Design review of an antibody Fv against the Acetobacter CI repressor

The target was the CI repressor from Acetobacter: MKDAVLTEIMMLRGLNKAISEACGLSTAAVSQWRRVPKKHVEKVSVVTGRSAAELRPDLFPNPENIEEAA

The starting Fv, numbered sequentially along its heavy (H:) and light (L:) chains, was: VH: QVQLLQSGAELVRPGSSVKISCKASGYTFIYYQMHWVKQRPGQGLEWIGQINPDKGFTHYNGNFRDKATLTADKSSSTAYMHLSSLTSEDSAVYFCAREDQEEGYLEYWGQGTLVTVSA VL: DIQMTQSPASLSVSVGETVTITCRASENIGKFLIWYQQKQGKSPQLLVYAASKLADGVPSRFSGSGSGTQYSLKINSLQSEDFGSYYCQHDRGWQQTFGAGTKLEIK

All structures and binding effects were computed, not measured.

Step 1 made the substitution H:G104→D. What it did, basically, was sharply reduce predicted binding. The glycine had only grazed target K38, and the variant could not be placed reliably. An acid near a lysine looks attractive, but this CDR-H3 position may need glycine's small size or backbone freedom. The starting design remained the incumbent.

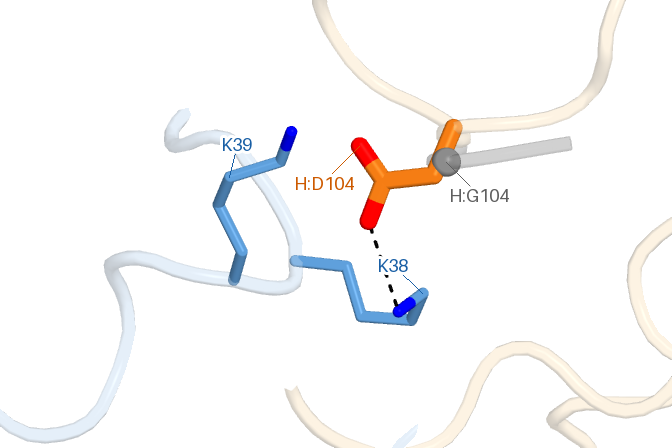
H:G104→D, with the old residue in gray, the new one in orange and target K38 and K39 in blue. Only one of the repeated predictions is pictured each time, with dashes for its possible hydrogen bonds; a bond that most other predictions lack is treated as absent in the text.

Step 2 combined H:Y31→F, H:E103→G and L:I34→F. Against the target, this variant was predicted to perform far worse than the incumbent, and it was dropped. H:Y31 had rested against target A29 and Q32, H:E103 had formed salt bridges with R35 and R56, and L:I34 had made no steady contact. Losing the bridges is a plausible cause, but no dependable complex emerged and the three effects could not be separated.

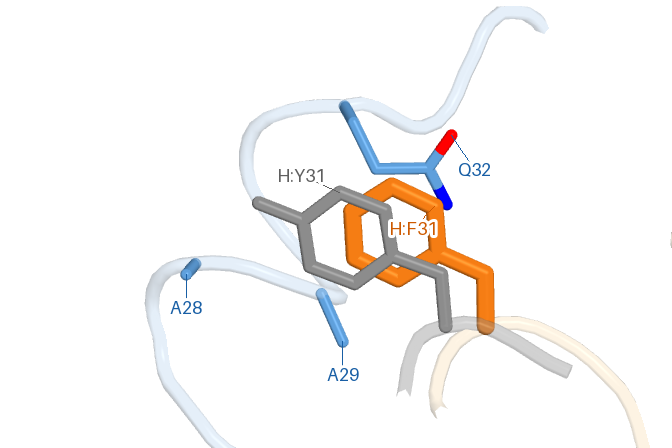
H:Y31→F beside target A28, A29 and Q32.

Step 3 introduced H:Y31→W, H:D54→N and L:D91→A. Relative to the incumbent, they seemed to strongly disfavor the modelled complex and were discarded. H:D54 had hydrogen-bonded to target S26, and L:D91 had paired with K38. The variant's placement was uncertain, so the removal of either acid or the bulkier ring could have been responsible.

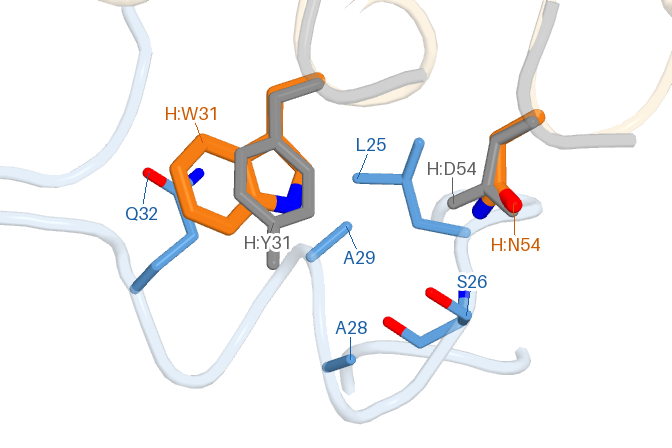
H:Y31→W and H:D54→N laid onto the earlier pose, with target L25, S26, A28, A29 and Q32.

Step 4 tried H:E103→D, which boosted predicted binding and gave a new incumbent. Like the glutamate, the aspartate bridged target R35 and R56, hydrogen-bonded through its backbone to K38, and lay near the like-charged D58. These unchanged contacts did not explain the gain, though a shorter acid may lose less freedom on binding.

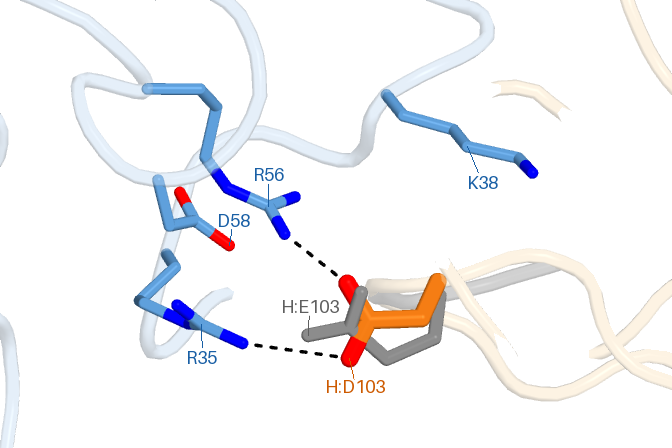
H:E103→D among target R35, K38, R56 and D58.

Step 5 brought together H:E102→L, L:I34→V and L:R92→P. The variant performed far worse than the incumbent in the predictions and was set aside. The leucine kept the packing against target R35 and the backbone hydrogen bonds to K38 and R56, but lost the R35 salt bridge. L:V34 made no lasting contact, and L:P92 only brushed K38. The Fv also shifted, and H:Q101 left target W33. Either the lost charge or a proline-constrained CDR-L3 might have contributed.

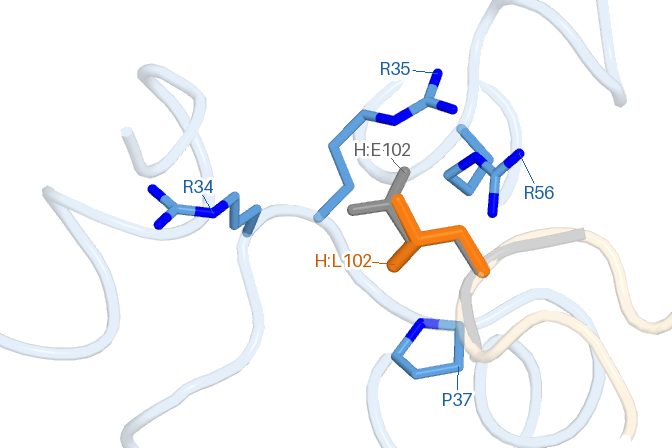
H:E102→L with target R34, R35, P37 and R56.

Step 6 tested H:Y31→S, which appeared to weigh heavily against complex formation in the calculations and was not kept. The tyrosine had covered target A29 and Q32, whereas the serine variant had no trustworthy binding geometry. Serine is probably too small to cover this helical patch.

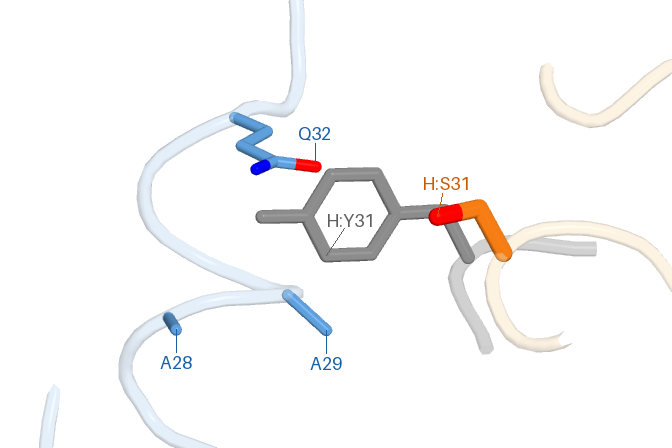
H:Y31→S near target A28, A29 and Q32.

Step 7 paired L:K31→W with L:G93→E. Their net effect was to reduce predicted binding, so the incumbent stood. The lysine had touched target L59 and hydrogen-bonded to the D58 backbone, while the tryptophan lay against K38, L59 and F60. L:E93 found no steady partner, although the glycine had skimmed K39. Hydrogen bonds from H:Q50 to K39 and H:D54 to the S26 backbone disappeared, perhaps outweighing the broader packing.

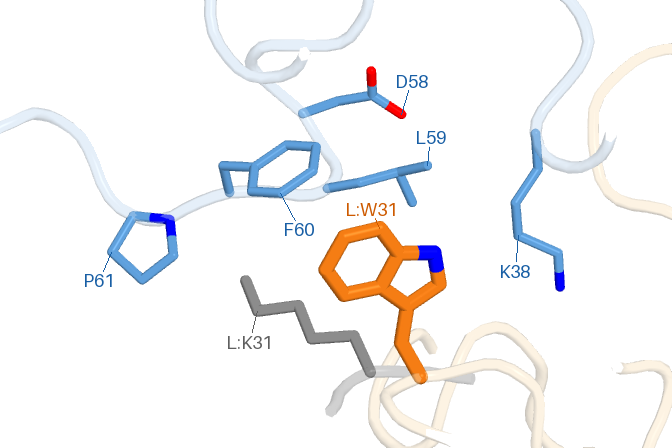
L:K31→W with target K38, D58, L59, F60 and P61.

Step 8 made H:N52→D and L:R92→Y. This variant was computed to perform worse than the incumbent and went no further. The asparagine had lightly touched target G24 and L25, whereas the aspartate hydrogen-bonded to the side chain and backbone of S26. L:Y92 stayed out of steady contact. As the Fv shifted, H:Y31 traded A29 for A28, H:Q50 lost K39, and H:D54 lost the S26 backbone. The neighboring acids may have competed for the same serine.

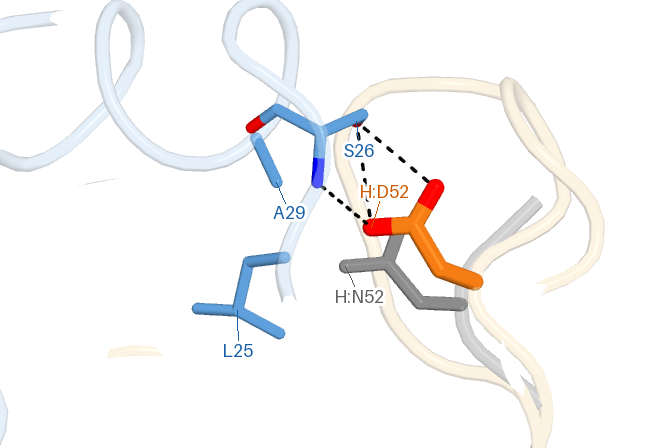
H:N52→D with target L25, S26 and A29, the old binder laid onto the new pose.

Step 9 examined H:Y31→H. Relative to the incumbent, it seemed to disfavor the predicted complex and was rejected. Histidine met target A29 and Q32 just as tyrosine had, so the contacts offered no explanation. A smaller, more polar ring may suit this patch less well.

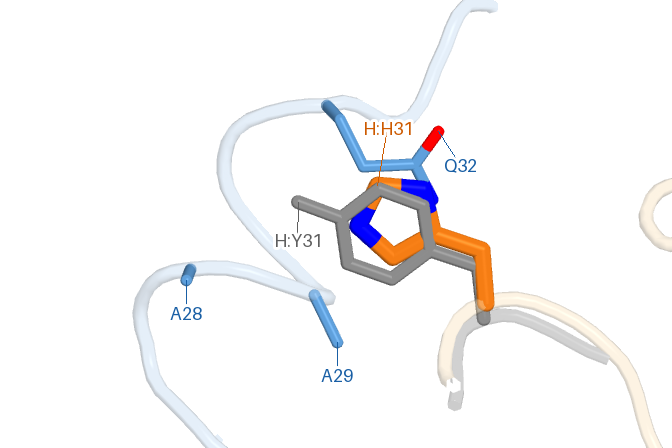
H:Y31→H alongside target A28, A29 and Q32.

Step 10 joined H:Y31→F with L:K31→I. What the pair did was boost expected binding, and both entered the incumbent. The phenylalanine retained target A29 and Q32 and added A28. The isoleucine gave up the hydrogen bond to the D58 backbone but stayed against L59, which L:F32 no longer touched. Both sites plausibly welcome nonpolar side chains, though neither substitution was isolated. The result also made H:Y31→F a less likely cause of the loss in step 2.

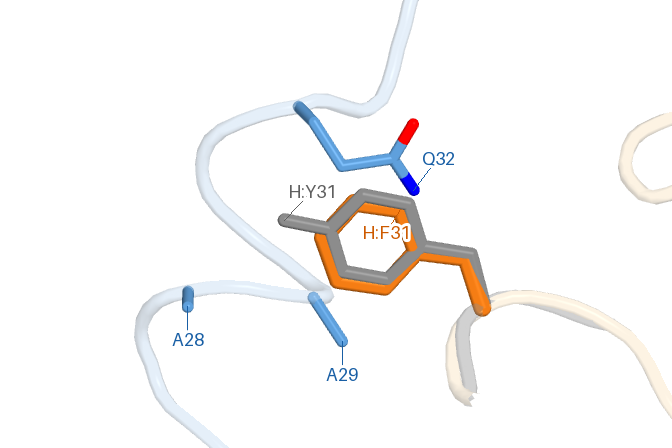
H:Y31→F with target A28, A29 and Q32.

Step 11 applied H:E99→Q and H:D103→Q. The variant was predicted to fare far worse than the incumbent and was abandoned. H:E99 had formed a salt bridge with target K39, and H:D103 with R35 and R56. Afterward no reliable arrangement was found. Glutamine can hydrogen-bond but is neutral, which suggests that charge mattered at one or both positions.

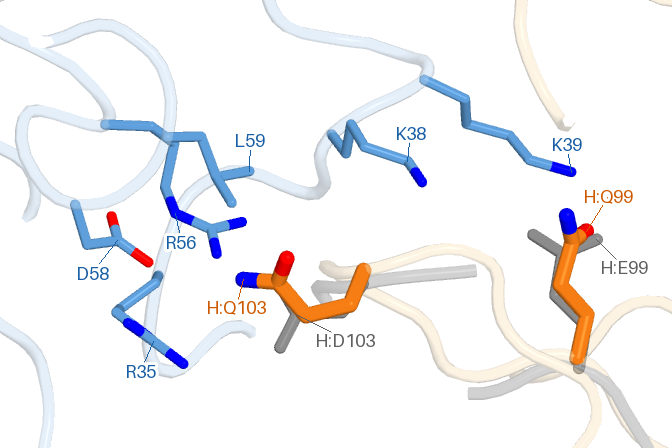
H:D103→Q and H:E99→Q laid onto the earlier pose, with target R35, K38, K39, R56, D58 and L59.

Step 12 tried H:D54→T, which seemed to make the modelled complex less favorable, so the aspartate stayed. Its hydrogen bonds to target S26 had given way to threonine packing against L25. H:N52 gained a bond to the G24 backbone, but H:K55 lost L25 and H:F57 lost G24. This target loop appears better served by a carboxylate accepting hydrogen bonds from S26.

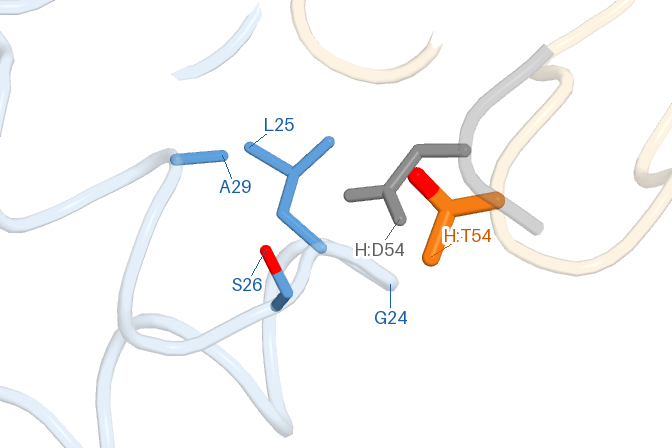
H:D54→T beside target G24, L25, S26 and A29.

Step 13 combined H:Q33→E, H:E102→D and L:F32→W. Together they raised predicted binding, and all three were carried forward. H:E33 turned a marginal contact with target K39 into a salt bridge, joining H:E99 on that lysine. L:W32 spread over K38, L59 and F60, where phenylalanine had reached only K38. H:D102 lost the R35 salt bridge but kept its packing and backbone bonds. The added charge pair and larger ring may have outweighed this and several losses elsewhere, but none could be credited individually.

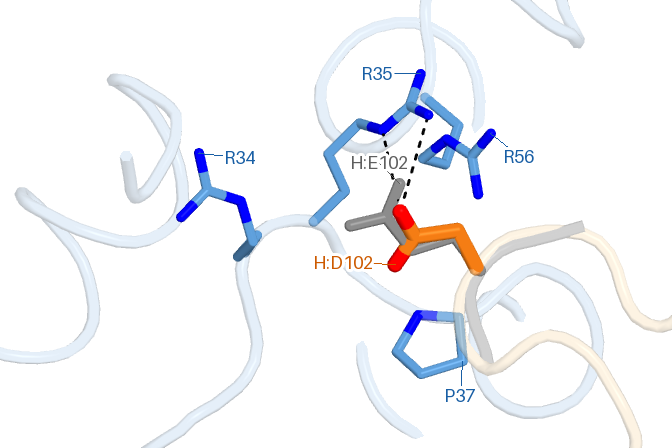
H:E102→D near target R34, R35, P37 and R56.

Step 14 tested H:E99→Y. Against the target, the variant was expected to perform far worse than the incumbent, and the glutamate was retained. Tyrosine merely leaned on target K39 instead of forming a salt bridge, while H:Q101 left Q32 and W33 for P37 and the K38 backbone. H:E33 apparently could not compensate for the lost acid and the rearranged loop contacts.

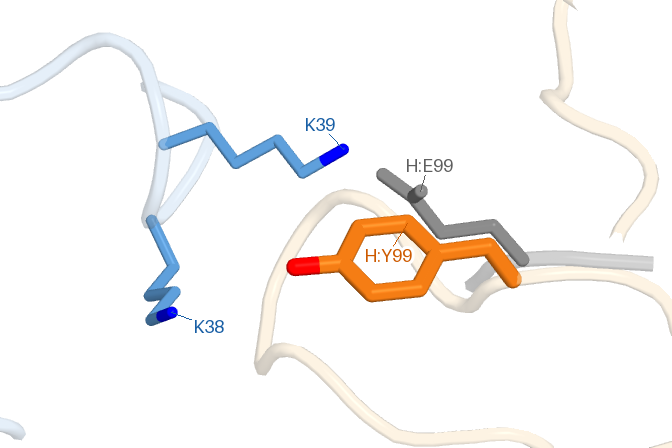
H:E99→Y with target K38 and K39.

Step 15 introduced H:E99→Y, H:D103→I and L:D91→W. In the calculations they strongly disfavored complex formation, leaving the incumbent in place. The three acids had paired with target K39, R56 and K38, respectively, and their replacements yielded no credible pose. Bulky neutral groups probably left these basic residues short of charged partners.

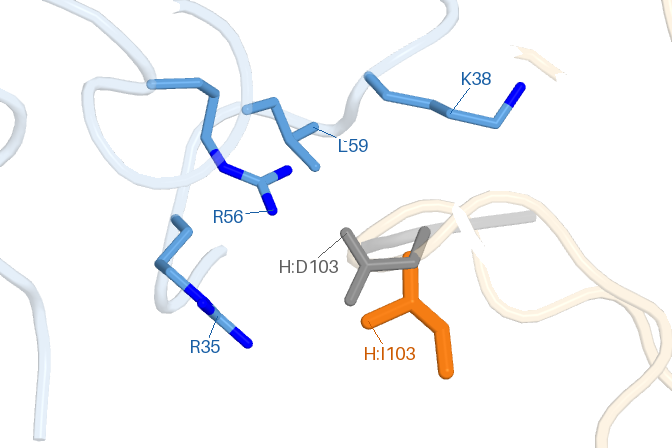
H:D103→I laid onto the earlier pose, with target R35, K38, R56 and L59.

Step 16 made L:D91→T. Its effect was to cut predicted binding sharply, and it was not adopted. Threonine hydrogen-bonded to target K38 through both side chain and backbone, but the salt bridge was gone. With no other contacts changing, this was particularly clean evidence that K38 prefers a negative charge here.

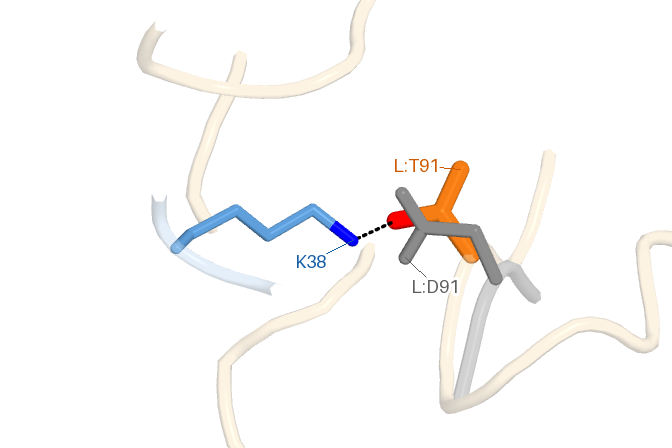
L:D91→T next to target K38.

Step 17 paired H:G104→D with L:W32→F. The variant's predicted performance fell far below the incumbent's, and it was dropped. Where glycine had scarcely reached target K38, aspartate formed a salt bridge with it and a hydrogen bond to the K39 backbone. The phenylalanine kept K38 and F60 but lost L59. These contacts did not account for so large a loss. Since H:G104→D alone had also fared badly, strain or the cost of burying another acid is a reasonable suspicion.

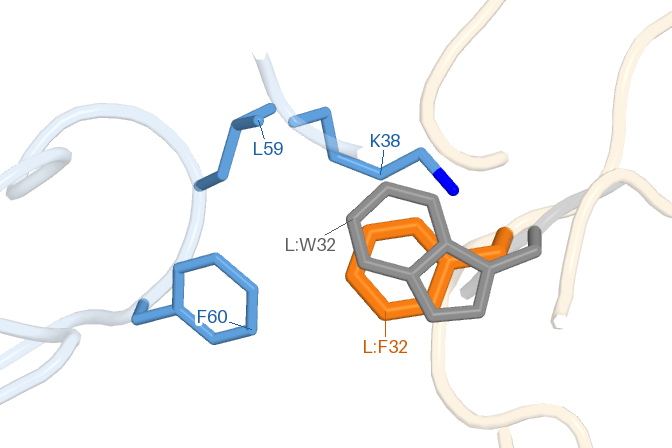
L:W32→F with target K38, L59 and F60.

The best design came from step 13 and carried H:Y31→F, H:Q33→E, H:E102→D, H:E103→D, L:K31→I and L:F32→W. Its interface was modelled with confidence, and it was predicted to bind far better than the starting Fv. Its sequence was: VH: QVQLLQSGAELVRPGSSVKISCKASGYTFIFYEMHWVKQRPGQGLEWIGQINPDKGFTHYNGNFRDKATLTADKSSSTAYMHLSSLTSEDSAVYFCAREDQDDGYLEYWGQGTLVTVSA VL: DIQMTQSPASLSVSVGETVTITCRASENIGIWLIWYQQKQGKSPQLLVYAASKLADGVPSRFSGSGSGTQYSLKINSLQSEDFGSYYCQHDRGWQQTFGAGTKLEIK

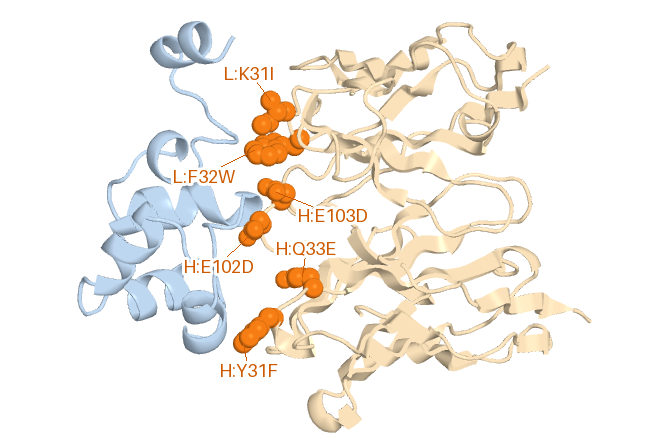
The whole final complex, with the target in pale blue, the binder in pale orange and side chains differing from the start as orange spheres.

Above all, the predictions favored acids facing the target's basic residues: L:D91 at K38, H:E99 at K39 with likely support from H:E33, and the short H:D103 at R56. Around that core they favored a nonpolar ring, H:F31, on target A28, A29 and Q32, a hydrogen-bond acceptor, H:D54, at S26, and hydrophobic cover from L:I31 on L59 and L:W32 on K38, L59 and F60. The evidence for those two light-chain choices came only from combined substitutions. The best design also kept H:Q101 against Q32 and W33, and the H:D102 backbone bonded to K38 and R56. The predictions argued against neutralizing the core acids, even with hydrogen-bonding residues, against small or more polar replacements for H:F31, and against an aspartate in place of H:G104.